Editing a minibinder against an Actinomycetales protein

Our target was an unannotated protein from an Actinomycetales bacterium, or possibly one domain of it, with this sequence: MAKAYEISVWKPHVGKRADFMKNWDEIAKIFKEIGVSDIKILEGVAGKDVGHIVIIQTFKNLTDNGKINDAIGENAKVKAWMKKHAKDDFATMISHDLYADA

Its binding site spanned helices, strands and loops, and we began with a 94-residue minibinder: MKEKRERLLEELMRISARNAAGANFGGQMNFIEKLSDEELRLIERAVNDPDVSLEELGELIKELYKKNVGREPSDAEVRMLMKAFIKVFLEEDQ

This is the structural model for those sequences.
Amino acid sequence: MAKAYEISVWKPHVGKRADFMKNWDEIAKIFKEIGVSDIKILEGVAGKDVGHIVIIQTFKNLTDNGKINDAIGENAKVKAWMKKHAKDDFATMISHDLYADA
Amino acid sequence: MKEKRERLLEELMRISARNAAGANFGGQMNFIEKLSDEELRLIERAVNDPDVSLEELGELIKELYKKNVGREPSDAEVRMLMKAFIKVFLEEDQ
């Protein structure tokens, strides 16, 4: 089955890049514990996403993406983390897309 | 309207948890909290109006977001908000 990739692109607000990155470092650990296969955090160095943060979450396939996202949505650690951080407004989500190997 | 605002906040939390947005969704939470009851009713009417397209609903949300949050939302953020508004405001017995 084809691997799936959940890709989000973020524009950090002025002065908030480090805060955004810290939050992602924290929540990514919880996502990996739940079963996200890999998480890559990239910085756009040229092109339309220069200065943006690109996050790529890799899953075994589209079914796995659905199962793991359901588990994330019900996970007590995720719920607690998100309640603690519900007022954090550090970036704009430019895009959020789901891909699979062709 | 208070109950629907609370349901919108809960639904946005749920949507954000199931997406990469879980790391940062405070702008959308602030938007829902700042909307007046009249603005919420305007959105509710638009959700239930068969003559209002999804594009037109999205433009309404963008305009209200800019007014209440002070910056333009991305198309991705508008789609997340639309999902929450439709989930909570769409009449069930249709």

The site offered aromatic side chains such as Trp10, Phe20 and Trp24, a greasy patch around Met82, and polar groups such as Glu6 and Gln57. The binder met it mainly with its first helix, the following loop and a stretch leading into its fifth helix. All structures and binding changes here were computed, and none was observed in an experiment.

Round one changed binder Asn24 to Met and Val69 to Leu. Asn24, in the loop, lay against target Trp10, Phe20, Phe90 and Ala91 and hydrogen-bonded to the backbone of the last two; Val69, in the fourth helix, had no lasting contact. Per the model, binding moved downward. The binder shifted, with Met24 against target Ile27, Phe31 and Trp81 and Leu69 grazing target Asp89. The lost hydrogen bonds probably mattered.

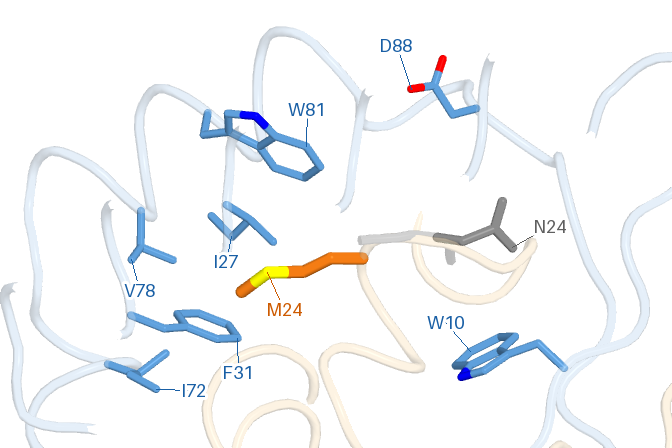
Asn24 to Met, old side chain gray and new orange, with target Trp10, Ile27, Phe31 and Trp81 in blue. Each close-up shows one of several predicted models, with close polar atoms joined by dashes; the discussion ignores those that don't recur across predictions.

Round two tried Asn24 to Met alone, replacing the same hydrogen-bonding amide. The edit seemed to hurt predicted binding. The binder shifted again, and Met24 found target Phe31 and Met82. Apparently, greasy contacts could not replace the amide's bonds.

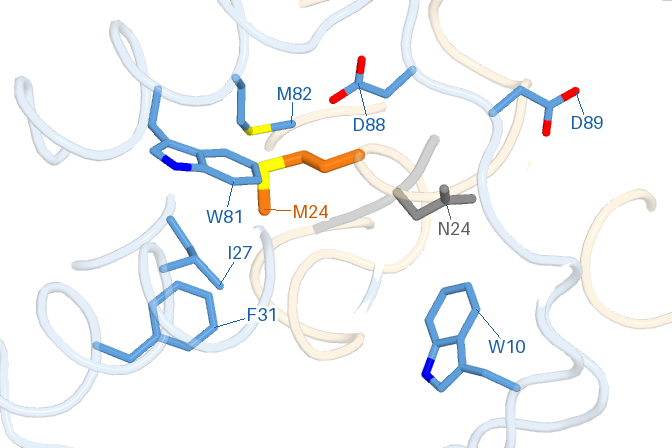
Asn24 to Met, with target Trp10, Phe31 and Met82.

Round three changed binder Ala20 to Asn and Asn30 to Lys. Ala20, in the loop, only brushed target residues including Glu6, Trp24 and Gln57; Asn30, in the second helix, had no steady partner. With both edits, affinity was expected to rise, and this became the current lead. Asn20 hydrogen-bonded to target Ser8 and Gln57 and leaned on Trp24, while Lys30 skimmed target Asp89. The new bonds were a plausible cause, though neither edit was tested alone.

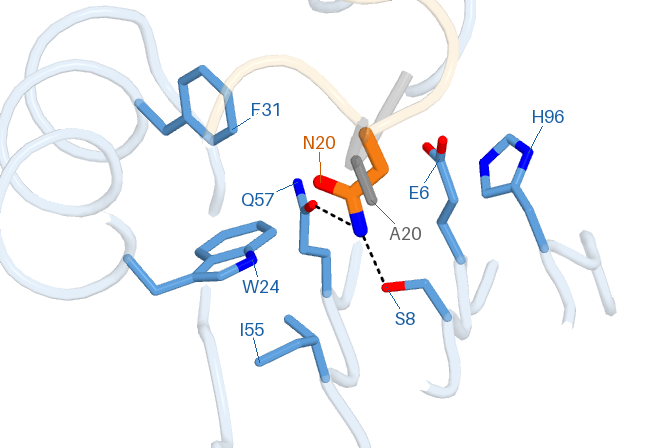
Ala20 to Asn, with target Ser8, Trp24 and Gln57.

Round four changed that Asn20 to Ser, replacing the partner of target Ser8, Gln57 and Trp24. Judged against the current lead, the modelled hold was firmer, so the edit was carried forward. Ser20 hydrogen-bonded to target Glu6 and Gln57, and binder Arg18 settled against target Gly73. A small hydroxyl may have fitted these polar strand residues better.

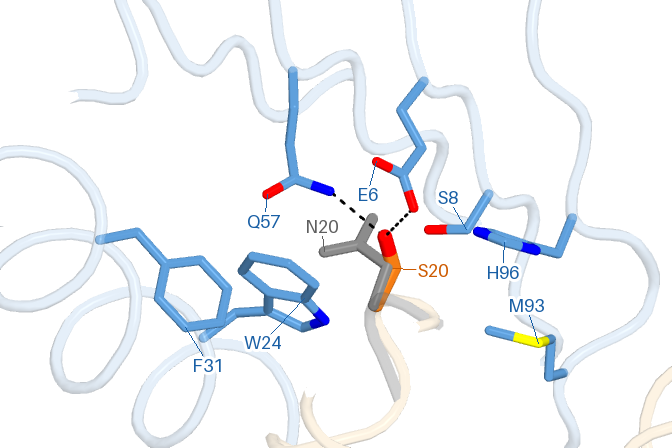
Asn20 to Ser, with target Glu6, Ser8 and Gln57.

Round five changed Arg18 to Glu and Asn19 to Ser in the binder's first helix, where they touched target Gly73 and His96, respectively. Once edited, the binder was predicted to bind more loosely. Glu18 sat near target Asp70, suggesting repulsion, while Ser19 kept a backbone hydrogen bond to target His96 but lost the packing. Either could have contributed.

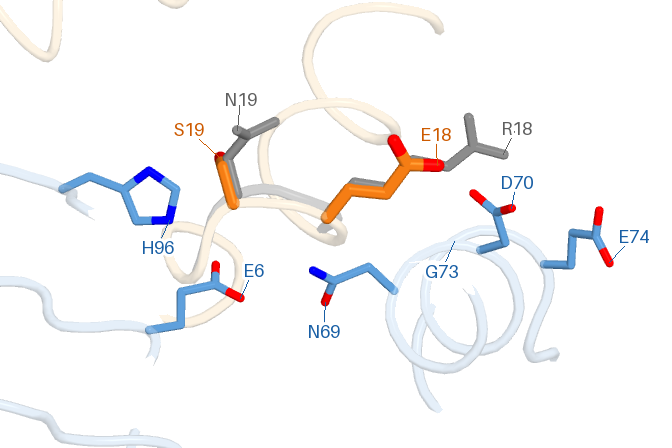
Arg18 to Glu and Asn19 to Ser, with target Asp70, Gly73 and His96.

Round six changed binder Met29 to Ile and Glu77 to Lys. Met29, in the second helix, grazed target Ala86; Glu77, in the fifth, rested on target Thr92 and hydrogen-bonded to the Met93 backbone. Incorporating both was predicted to reduce affinity sharply. No reliable pose emerged, so contacts could not explain why.

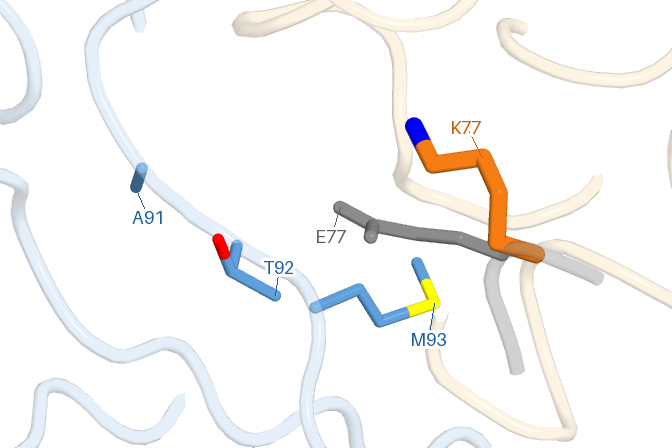
Glu77 to Lys, with target Ala91, Thr92 and Met93.

Round seven changed binder Phe25 to Gly and Val69 to Leu. The loop's Phe25 lay on target Met82 and Ala86, while Val69 had no regular partner. Computed binding moved steeply downward. The binder shifted, Gly25 bonded backbone to backbone with target Phe90 and Ala91, and Leu69 stayed unengaged. Losing the ring probably removed an anchor.

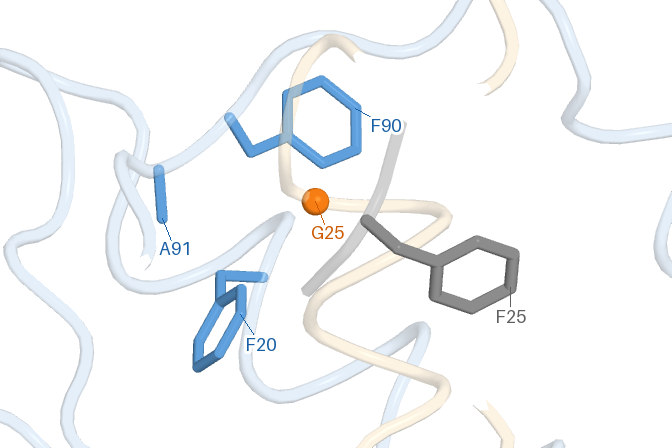
Phe25 to Gly, the old binder laid onto the new pose, with target Phe20, Phe90 and Ala91.

Round eight combined Asn24 to Met with Phe25 to Gly, at the loop positions touching target Phe90 and Met82, among others. The pair seemed to hurt modelled binding badly. In a shifted pose, Met24 met target Trp24, Ile27 and Trp81, and Gly25 bonded to the target backbone. The loop had presumably lost the side chains that positioned it.

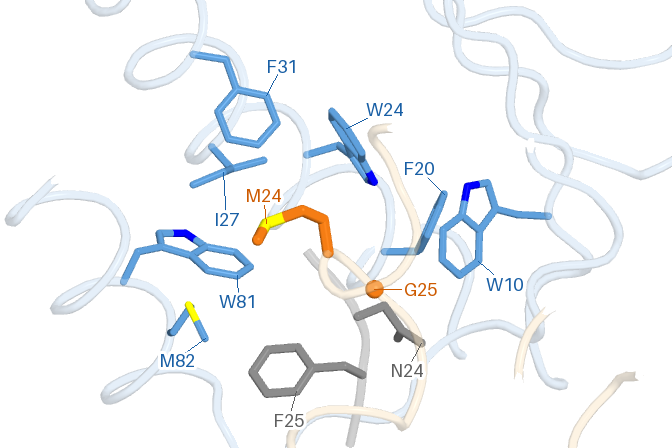
Asn24 to Met and Phe25 to Gly, with target Trp24, Ile27 and Trp81.

Round nine put Asn24 to Met alone into the current lead, where the amide still bonded to target Phe90 and Ala91. Affinity was expected to fall a long way. Met24 lay against target Val78 and Met82, and binder Ala17 lost its contact with that methionine. Again, packing seemed a poor substitute for hydrogen bonds.

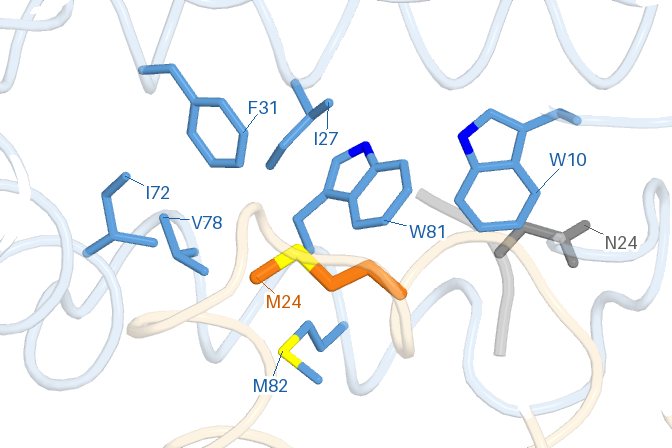
Asn24 to Met, with target Val78, Trp81 and Met82.

Round ten paired Arg18 to Glu with Asn24 to Met, replacing the binder's contacts to target Gly73 and the aromatic cluster around Phe90. Against the current lead, the predicted hold was far looser. The binder moved, Glu18 scarcely reached target Glu6, and Met24 met target Phe31, Trp81 and Met82. Losing Asn24 could have been enough by itself.

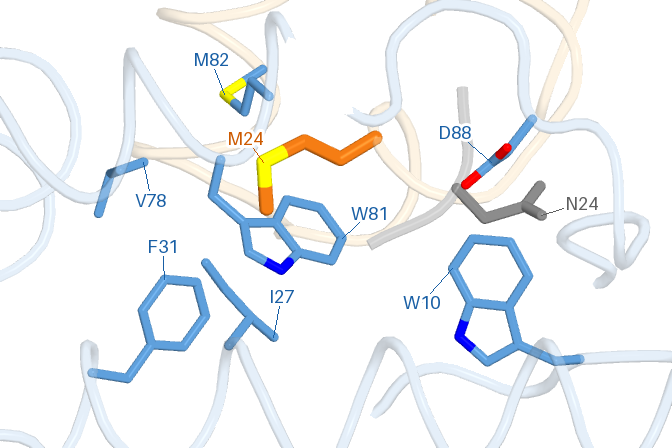
Asn24 to Met, with target Phe31, Trp81 and Met82.

Round eleven changed binder Ser20 to Asn and Lys62 to Arg. Ser20 bonded to target Glu6 and Gln57; Lys62, in the fourth helix, made no lasting contact. So edited, the binder bound more loosely in the model. Asn20 returned to target Ser8, Gln57 and Trp24, and Arg62 found no partner. As in round four, serine's bond to target Glu6 looked preferable.

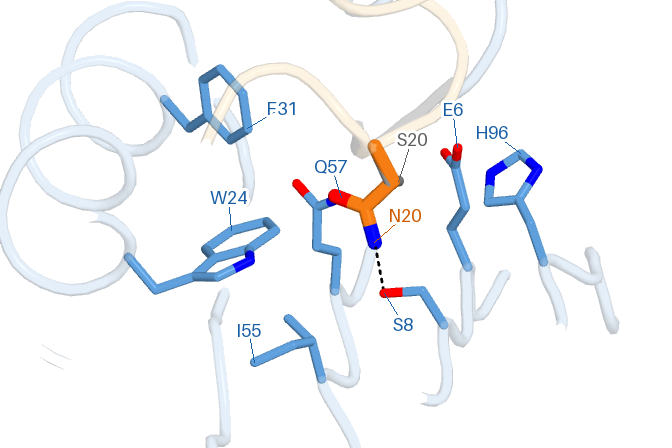
Ser20 to Asn, with target Glu6, Ser8, Trp24 and Gln57.

Round twelve joined Arg18 to Glu with Phe25 to Gly, at binder positions resting on target Gly73, Met82 and Ala86. Together they were predicted to reduce affinity greatly. The binder shifted; Glu18 bonded to target Asn69 and Gln57 but approached the like-charged Glu6, and Gly25 bonded to the target backbone. Repulsion may have compounded the missing ring.

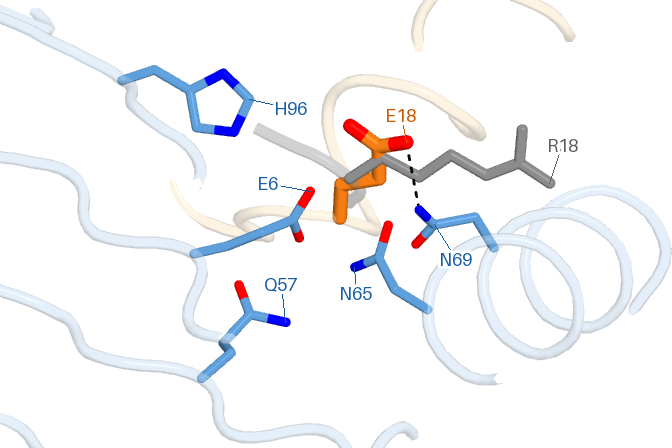
Arg18 to Glu, the old binder laid onto the new pose, with target Glu6, Gln57 and Asn69.

Round thirteen changed binder Ser16 to Tyr and Ala76 to Tyr. Ser16, in the first helix, brushed target Met82; Ala76, in the fifth, sat against target Met93 and Ser95. Per the model, binding dropped sharply. Tyr16 still only brushed its neighbour, while Tyr76 lay on target Met93 and His96. Added bulk may have disturbed the fit, but the contacts gave no clear explanation.

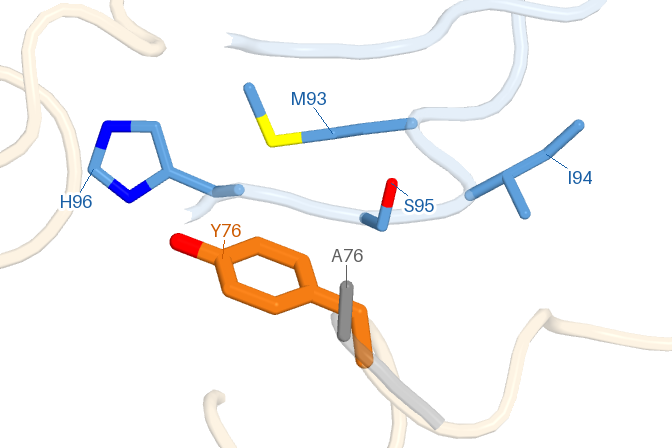
Ala76 to Tyr, with target Met93, Ser95 and His96.

Round fourteen changed binder Ala17 to Met and Ala23 to Val. Ala17, in the first helix, touched target Met82; Ala23, in the loop, touched target Asn23 and Trp24. The edits seemed to hurt computed binding. Met17 spread across target Gly73, Val78, Lys79 and Met82, and Val23 reached target Trp24, Ile27, Phe31 and Trp81. Yet binder Asn24 lost its packing on target Phe90, so the larger side chains may have unseated it.

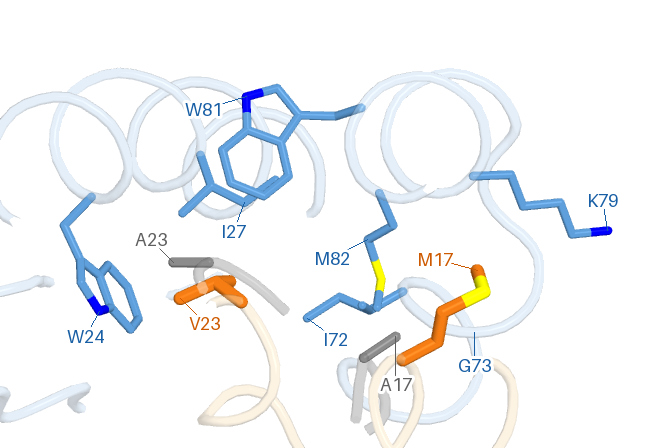
Ala17 to Met and Ala23 to Val, with target Trp24, Ile27, Gly73 and Met82.

Round fifteen changed binder Met13 to Leu, where the first helix rested on target Met82 and Lys83. With leucine there, affinity was expected to fall. Leu13 kept both partners, though binder Arg18 left target Gly73. The contacts explained little; perhaps flexible methionine fitted better than branched leucine.

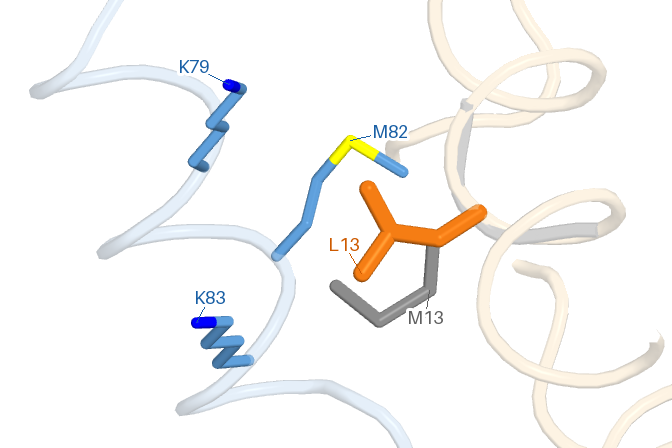
Met13 to Leu, with target Lys79, Met82 and Lys83.

Round sixteen tested Phe25 to Gly alone, at the binder's ring on target Met82 and Ala86. Beside the current lead, its modelled hold was much looser. The binder shifted, and Gly25 again bonded to the backbone of target Phe90 and Ala91. This edit alone sufficed, probably through lost packing and a floppier loop.

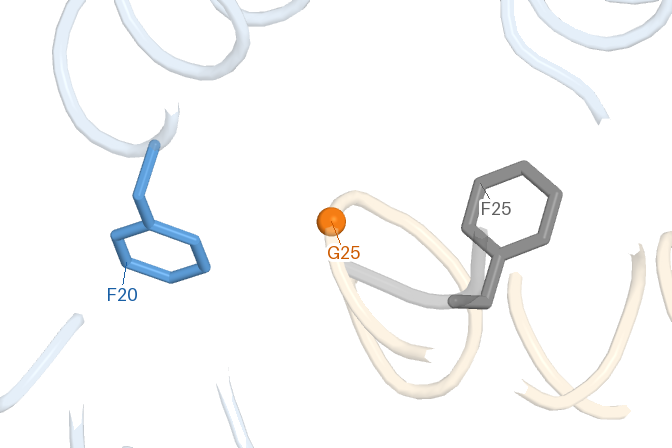
Phe25 to Gly, the old binder laid onto the new pose, with target Phe20.

Round seventeen changed binder Ala17 to Ser and Ala23 to Asp, the alanines touching target Met82, Asn23 and Trp24. With these in place, the binder was predicted to bind far more loosely. In a shifted pose, Ser17 met target Asn69 and Asp23 only grazed target Trp10. Polar groups, especially a charge, probably suited those largely greasy surroundings poorly.

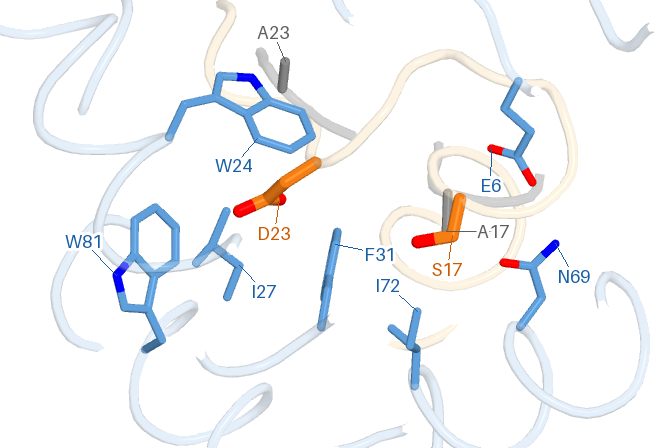
Ala17 to Ser and Ala23 to Asp, the old binder laid onto the new pose, with target Trp24, Ile27 and Asn69.

The best design overall came from round four and carried Ala20 to Ser and Asn30 to Lys. It had a confidently modelled interface and was predicted to bind far better than the start: MKEKRERLLEELMRISARNSAGANFGGQMKFIEKLSDEELRLIERAVNDPDVSLEELGELIKELYKKNVGREPSDAEVRMLMKAFIKVFLEEDQ

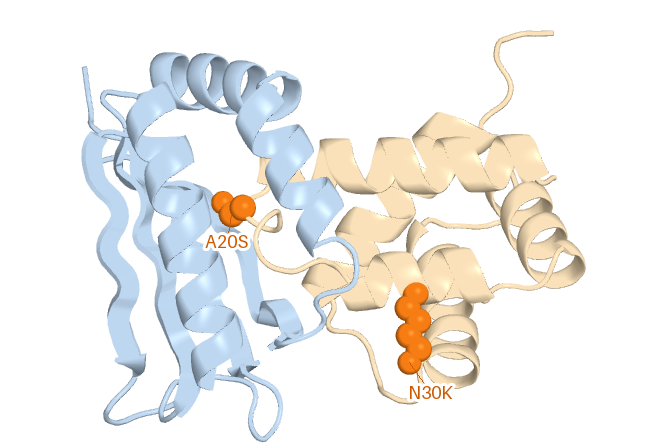
The final complex, target pale blue and binder pale orange, with binder Ser20 and Lys30 as orange spheres.

So what did this target want? The predictions favored a binder loop with a small hydroxyl at position 20 for target Glu6 and Gln57, an amide at 24 for the backbone of target Phe90 and Ala91, and an aromatic ring at 25 for target Met82 and Ala86. They also preferred methionine to leucine at binder position 13.

On the weaker evidence of paired edits, they favored keeping the binder's small alanines at 17, 23 and 76, along with Arg18, Asn19 and Glu77; the contribution of Lys30 remained unresolved. They argued against acid at binder position 18, near target Asp70 or Glu6, and against bulk or charge in place of those alanines. Most consistently, they argued against methionine at 24 and glycine at 25, whose new contacts never made up for the ones they replaced.